Designing a nanobody against an aminomethyltransferase

This site on the aminomethyltransferase of a Tissierellia bacterium poses a mixed chemical problem. Hydrophobic strand residues lie among arginines and lysines, so a binder has to cover a greasy surface while accommodating the positive charges around it. All structures here are computed, and every statement about binding rests on a prediction for the interface, not on a measurement.

Target sequence: MAQKSGGLKRKIVGFELLDKRISRHGYEVYSENEKIGIVTTGYQSPTLQKSIGLALIDAQYAALGNEIYIDIRNKKVPAKIVSRSFYKK

Starting nanobody: EVQLVESGGGVVQPGGSLRLSCAASGSISSAEFMAWYRQAPGKQRELVALIDADGDTDSADSVKGRFTISRVNAKDTVYLQMNSLRPEDTALYYCYMIRFVGDDEHDYWGQGTLVTVSS

Computed backbone of the complex, before any changes:
């Protein structure tokens, strides 16, 4: 076991969907065909006029701007990682 | 297997305070996400406040400045301090946790504690 790689394994990130569907807690998050995490909340932002949310994902995929996919009723819907800071207002 | 048990709900007048507790049956030090959600009648369950593994917190705009989440790992307990309660805060409040066993995420829900703000 590689003890020197034992930093934070997962991160909470914000995401925006390019789709009108709303993600919900418990939906799965993918990179290509690999499950990388889980949605913790989702809603339609009236300020941004976009479907947005927060997800807990494997830290290696957490870079801002990365494309991820949310499994919404068996359809993998593209999303873009954004700063979670909108939730801290 | 972890069980979450909420307590501290009750009936309170507007402007009052309550402190919710969520006792875990196991260690929460490895929990990567702990949060309080709530569900009012006829509404979808919504995230109220969260605390991550680093101890950073976030809260929904509707409760910002009024509700504070905290965790005490030594007690395996998460708290929600609710101040300046309003009738629209009436809901069933759920504790939620995600932890990983290896690469597998496991999520756990409590059964909820009812908060009623009556006026």
């Amino acid at each position: 076991m590689a003890q020197k790689s034992g930093g934070l394994k997962r991160k909470i990130v914000g995401f925006e969907l390019l789709d009108k569907r709303i993600s919900r807690h418990g939906y799965e998050v993918y990179s290509e065909n690999e499950k990388i995490g889980i949605v913790t909340t989702g809603y339609q932002s009236p300020t941004l006029q976009k479907s947005i949310g927060l997800a807990l994902i494997d830290a290696q995929y957490a870079a801002l701007g990365n494309e991820i996919y949310i499994d919404i009723r068996n359809k993998k819907v593209p999303a873009k990682i954004v700063s979670r800071s909108f939730y801290k207002k | 297997e972890v069980q979450l048990v909420e307590s501290g709900g009750g009936v309170v007048q507007p402007g009052g305070s309550l402190r919710l507790s969520c006792a875990a049956s196991g260690s929460i030090s490895s929990a990567e996400f702990m949060a309080w959600y709530r569900q009012a009648p006829g509404k979808q369950r919504e995230l109220v406040a969260l605390i991550d593994a680093d101890g950073d917190t976030d809260s929904a705009d509707s409760v910002k400045g009024r509700f504070t989440i905290s965790r005490v790992n030594a007690k395996d307990t998460v708290y929600l301090q609710m101040n300046s309660l309003r009738p629209e805060d009436t809901a069933l409040y759920y504790c939620y946790m995600i932890r990983f066993v290896g690469d597998d995420e496991h999520d756990y829900w409590g059964q909820g504690t009812l908060v009623t703000v009556s006026s």

Numbering runs sequentially along each chain, without an antibody scheme. At the outset, binder Phe33, Ile98 and Phe100 cover target Ile12, Thr40 and Leu56, while the binder's acidic residues pair with Arg10, Lys35 and Arg84. Each variant is compared with the parent, the best design so far.

1. What follows from D58T in CDR2 and G102S in CDR3? Prediction: Computed binding goes down sharply, and the parent stays. In the parent, Asp58 forms a salt bridge with target Arg84, and the Gly102 backbone hydrogen-bonds to target Arg10. Threonine removes the charge and serine may restrict the loop, but no reliable pose emerges to separate these effects.

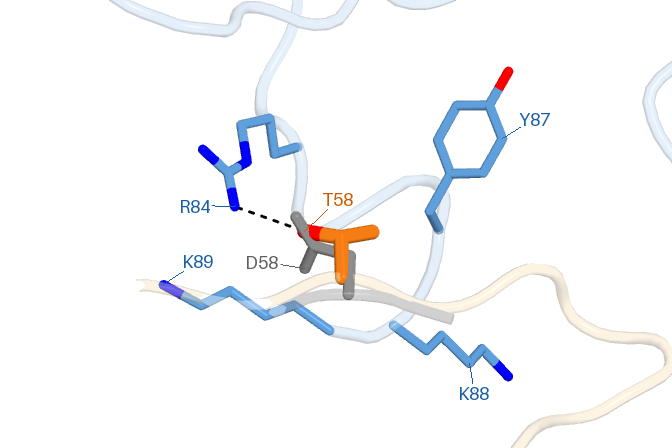
D58T near target Arg84, Tyr87, Lys88 and Lys89, with the old side chain gray, the new one orange and target residues blue. These views use one predicted model apiece and draw its polar contacts as dashes; the text counts only contacts that most of the models share.

2. How do E32P in CDR1 and D56Y in CDR2 fare? Prediction: The variant is far less likely to bind, by the model, and is dropped. Binder Glu32 lies against target Arg10 and pairs with its charge, whereas Asp56 only grazes target Arg84. The new pose is uncertain, but losing acids beside arginines and stiffening CDR1 could both be costly.

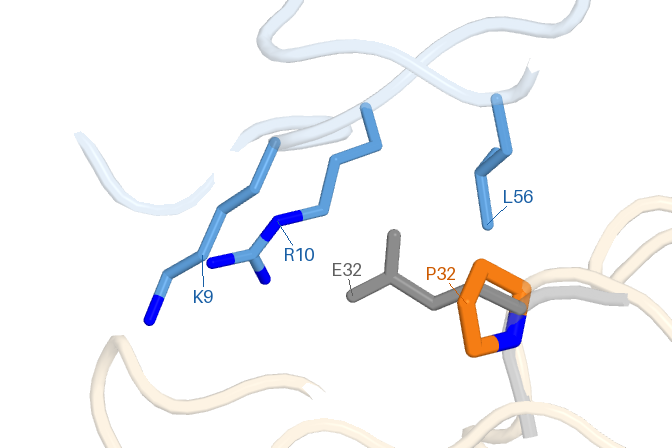
E32P, laid onto the parent's pose, near target Lys9, Arg10 and Leu56.

3. What does L50F in CDR2 do? Prediction: Affinity rises in the model, making this the new parent. Leucine scarcely reaches target Ile12, Leu54 and Arg84, while phenylalanine rests against them and Phe86. Binder Asp58 gains packing on Arg84, although Asp52 loses its salt bridge there. The larger ring probably fills an underpacked hydrophobic space.

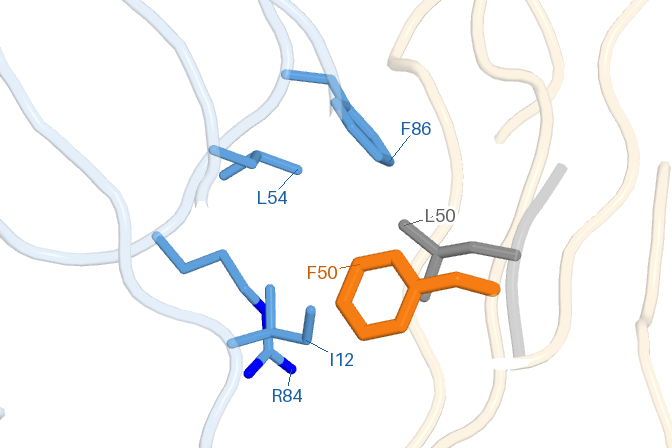
L50F with target Ile12, Leu54, Arg84 and Phe86.

4. What comes of E32D and F33T in CDR1 with D58E and S59V in CDR2? Prediction: Computed binding goes down steeply, with no dependable pose, so the parent stands. The mutations keep the charges but alter their reach toward target Arg10 and Arg84, and remove the ring covering target Ile12 and Thr40. Binder Ser59 only brushes target Phe86 beforehand. No single mutation can be blamed.

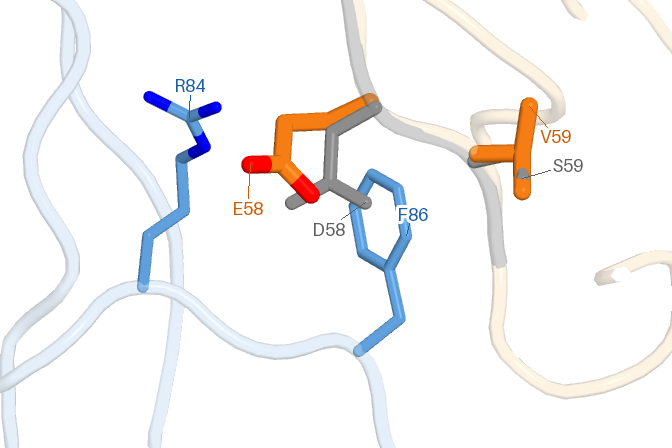
D58E and S59V, laid onto the parent's pose, near target Arg84 and Phe86.

5. What is the effect of F33Y in CDR1 with Y96K in CDR3? Prediction: Modelled affinity is about level, and neither mutation is kept. Tyrosine covers target Ile12 and Thr40 as phenylalanine does, suggesting room for a hydroxyl. Binder Lys96 skims target His25, where Tyr96 has no lasting contact, and Asp58 loses its packing on target Arg84.

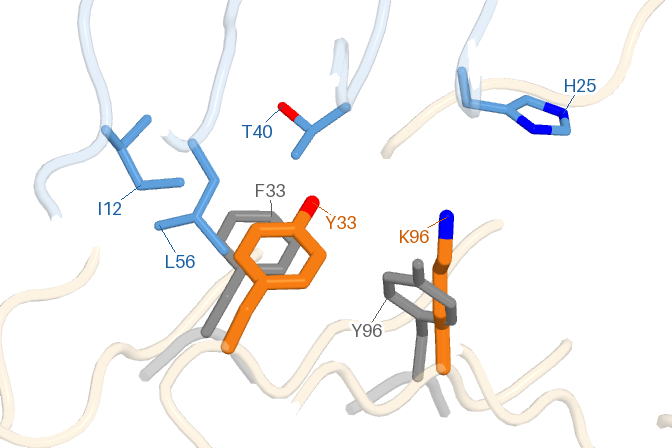
F33Y and Y96K with target Ile12, His25, Thr40 and Leu56.

6. How does D52E in CDR2 work out with Y96S in CDR3? Prediction: This variant is more likely to bind, by the model, and becomes the parent. Where Asp52 has no steady contact, the longer glutamate pairs with target Arg84, packs against target Ile12 and hydrogen-bonds to its backbone. Ser96 only grazes target His25, but binder Tyr37 and Asp107 gain hydrogen bonds to that histidine, while Asp58 loses packing on Arg84. Longer reach at 52 and less bulk at 96 may both contribute.

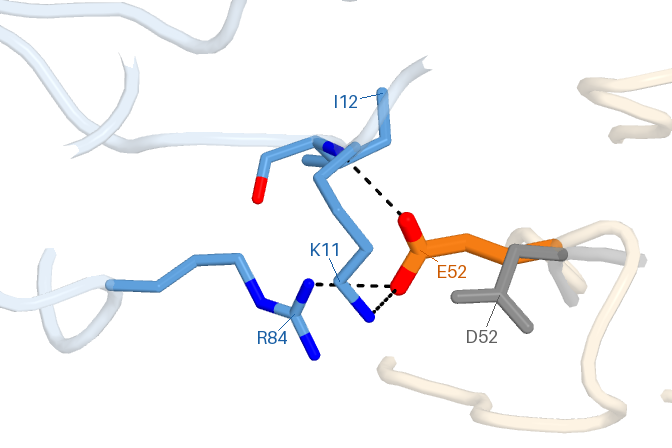
D52E with target Lys11, Ile12 and Arg84.

7. What happens with F50L, E52D and S96Y, which restore starting residues, plus H106F in CDR3? Prediction: Computed affinity falls a long way, and the parent is retained. Leu50 hardly reaches target Ile12 and Leu54. Asp52 keeps the salt bridge with target Arg84 but loses hold of Ile12. The binder also loses the Tyr37 bond to His25 and the Asp56 bridge to Arg84. Neither Tyr96 nor either residue at 106 makes steady contact, so undoing the earlier gains seems the likeliest cause.

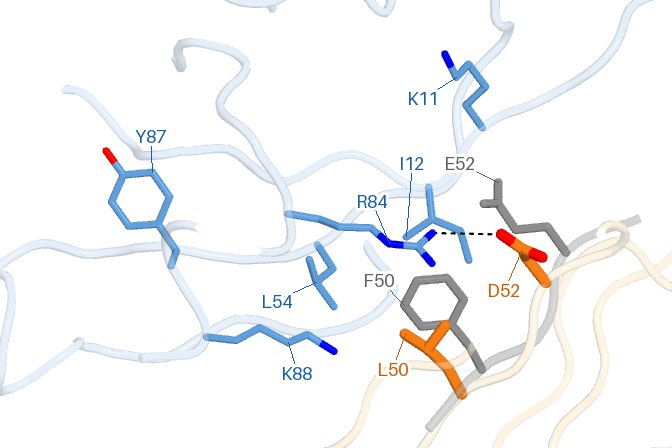
E52D and F50L with target Lys11, Ile12, Leu54 and Arg84.

8. What does S59W in CDR2 do alone? Prediction: Computed binding holds roughly steady, and the parent stays. Serine brushes target Tyr87, and tryptophan finds no lasting partner, so the added bulk appears to go unused.

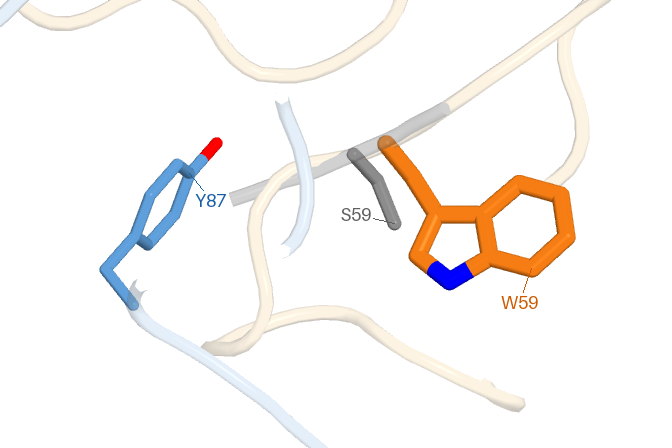
S59W near target Tyr87.

9. What results from F50L in CDR2 with I98L in CDR3? Prediction: Modelled affinity falls, and the variant is set aside. Leu50 retains target Ile12 but gives up the ring's contacts with Leu54 and Arg84. Leu98 covers target Ile38 and Leu56 as isoleucine does, which points toward position 50.

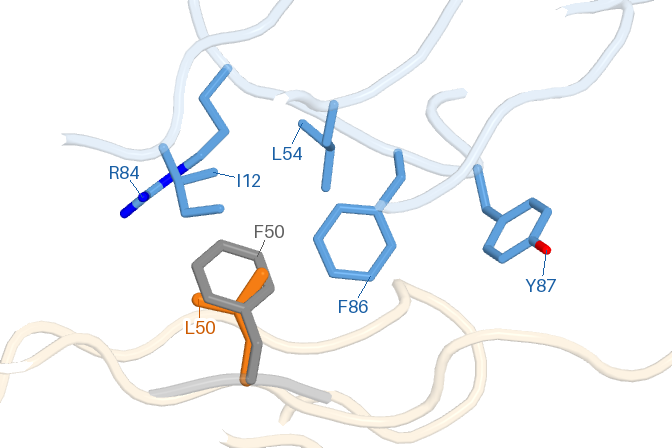
F50L with target Ile12, Leu54, Arg84 and Phe86.

10. And I98L by itself? Prediction: The variant is about as likely to bind as the parent, by the model, and is not adopted. Both isomers pack against target Ile38 and Leu56. This supports F50L as the source of the previous loss.

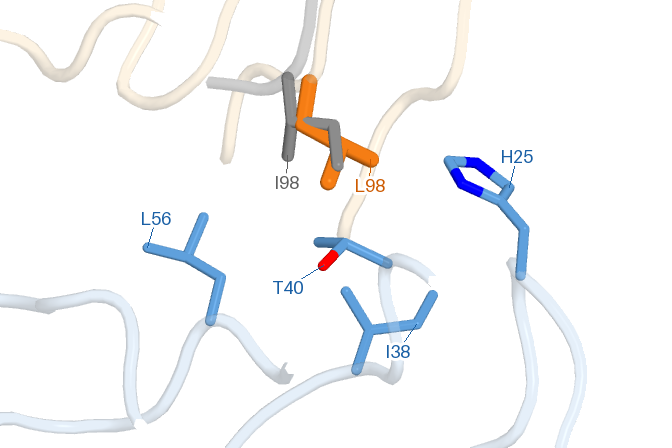
I98L with target His25, Ile38, Thr40 and Leu56.

11. How do E52Y and S59I in CDR2 fare with F100Q and G102Y in CDR3? Prediction: Computed binding goes down heavily, no credible pose appears, and the parent remains. Besides changing a marginal contact with target Tyr87, the mutations remove the acid serving Ile12 and Arg84, the ring on Arg10 and Leu56, and the glycine whose backbone bonds to Arg10. Any of these could matter.

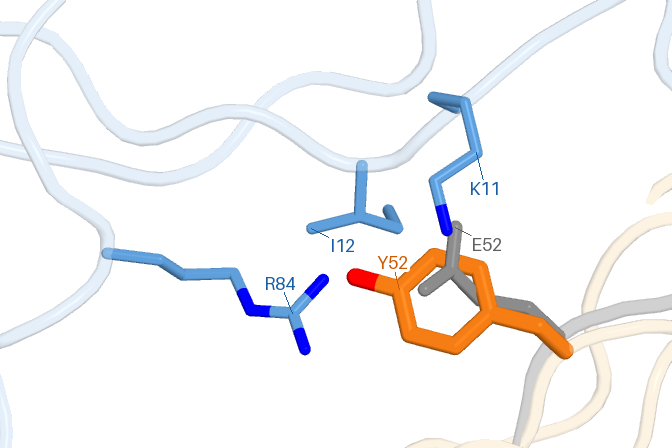
E52Y, laid onto the parent's pose, near target Lys11, Ile12 and Arg84.

12. What about F50L and E52D in CDR2 with I98L and D107S in CDR3? Prediction: The model finds binding much less likely, so the parent stays. Leu98 is tolerated alone, but the other mutations shorten side chains that meet target Ile12 and Arg84 and replace the aspartate bonded to target His25. With the pose unresolved, accumulated losses are only a plausible explanation.

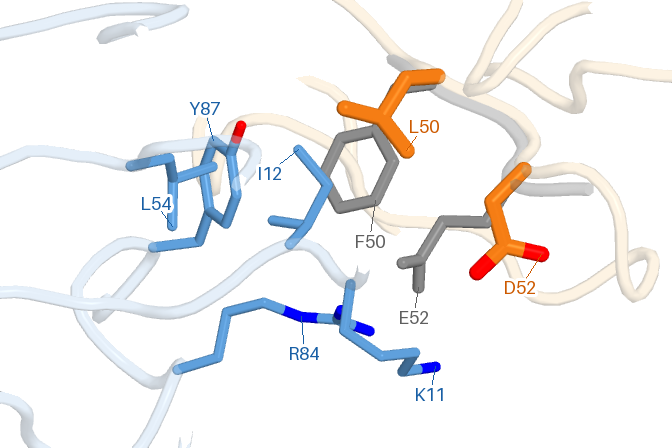
F50L and E52D, laid onto the parent's pose, near target Ile12, Leu54 and Arg84.

13. What follows from F33L in CDR1 with I98Y, F100L and E105R in CDR3? Prediction: Modelled affinity falls sharply, without a trustworthy pose, and nothing is kept. The first three mutations reshape the cover over target Ile12, Ile38 and Leu56. Binder Glu105 packs on Ile38 and pairs with target Lys35, though it lies near target Glu28. Arginine might suit Glu28 yet repel Lys35, and its own effect is unknown.

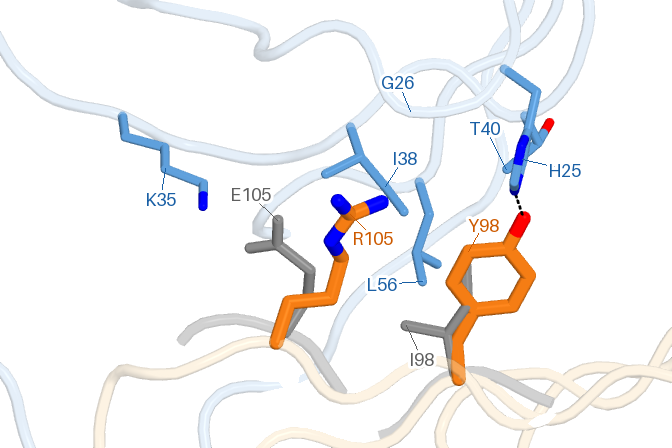
I98Y and E105R, laid onto the parent's pose, near target Lys35, Ile38 and Leu56.

14. What do E32W in CDR1 and D58L in CDR2 do? Prediction: Computed binding goes down, leaving the parent in place. Trp32 spreads over target Lys9, Arg10 and Leu56, and Leu58 over Arg84, Tyr87 and Lys88. Binder Phe33 and Tyr37 gain packing too, while Phe50 loses Arg84. The salt bridges from 32 and 58 disappear, and nonpolar contact apparently fails to compensate on this charged rim.

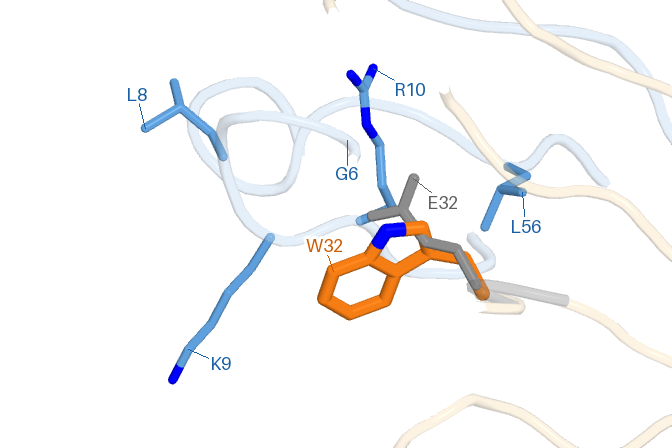
E32W with target Leu8, Lys9, Arg10 and Leu56.

15. What comes of combining F33Y, D58S, S59W and I98L across the CDRs? Prediction: Affinity rises in the model, and all four pass into the new parent. Tyr33 keeps target Ile12 and Thr40, Ser58 replaces the salt bridge to target Arg84 with a hydrogen bond, and Trp59 now rests on target Lys89. Leu98 holds target Ile38 but not Leu56, and binder Phe50 and Asp56 lose their packing and salt bridge, respectively, with Arg84. Only D58S is untried in the earlier neutral variants, but the gain may need the combination.

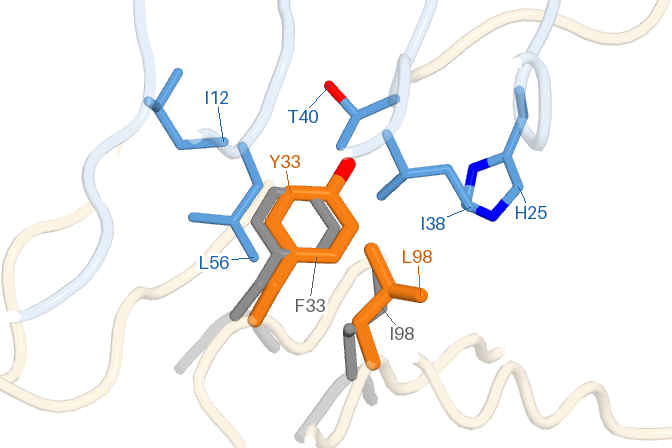
F33Y and I98L with target Ile12, Ile38, Thr40 and Leu56.

16. What does Y33R in CDR1 do? Prediction: Computed affinity falls steeply, and the parent is kept. Tyrosine covers target Ile12 and Thr40, whereas arginine yields no convincing pose. A positive charge probably suits this largely nonpolar spot poorly.

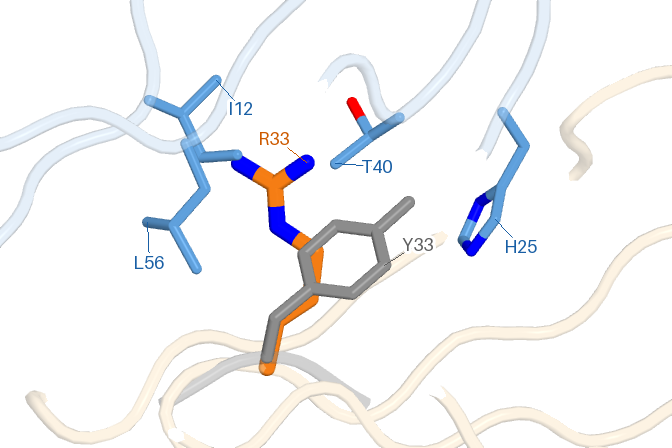
Y33R, laid onto the parent's pose, near target Ile12, His25, Thr40 and Leu56.

Variant 15 is the best overall, carrying F33Y, L50F, D52E, D58S, S59W, Y96S and I98L. Its predicted binding is far better than that of the starting nanobody, though the modelled interface is only moderately confident.

Final nanobody: EVQLVESGGGVVQPGGSLRLSCAASGSISSAEYMAWYRQAPGKQRELVAFIEADGDTSWADSVKGRFTISRVNAKDTVYLQMNSLRPEDTALYYCSMLRFVGDDEHDYWGQGTLVTVSS

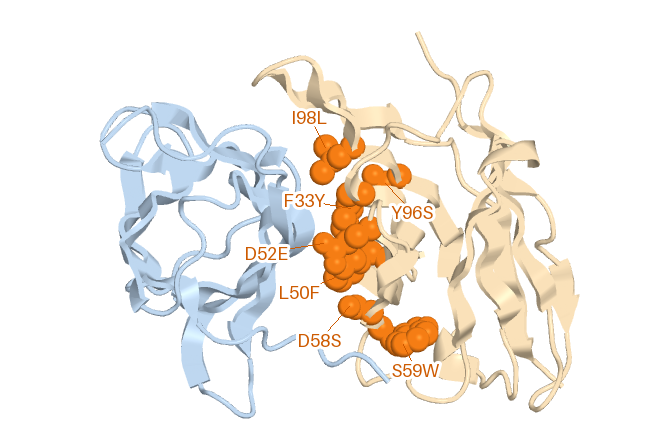
The whole final complex, with the target pale blue, the binder pale orange and side chains that differ from the start as orange spheres.

The predictions favor aromatic rings at binder positions 33 and 50, covering target Ile12, Thr40, Leu54 and Phe86, with isoleucine or leucine at 98 against Ile38. Around this center they favor Glu52 and a polar residue at 58, serine in the best design, facing target Arg84. That design also pairs Trp59 with target Lys89 and has a small Ser96, with binder Tyr37 and Asp107 bonding to target His25. Binder Glu32, Phe100, Gly102 and Asp103 surround target Arg10, and Glu105 meets Lys35, although none is tested alone. The predictions argue against arginine at 33, shrinking the ring at 50, and trading the acids at 32 and 58 together for hydrophobic bulk.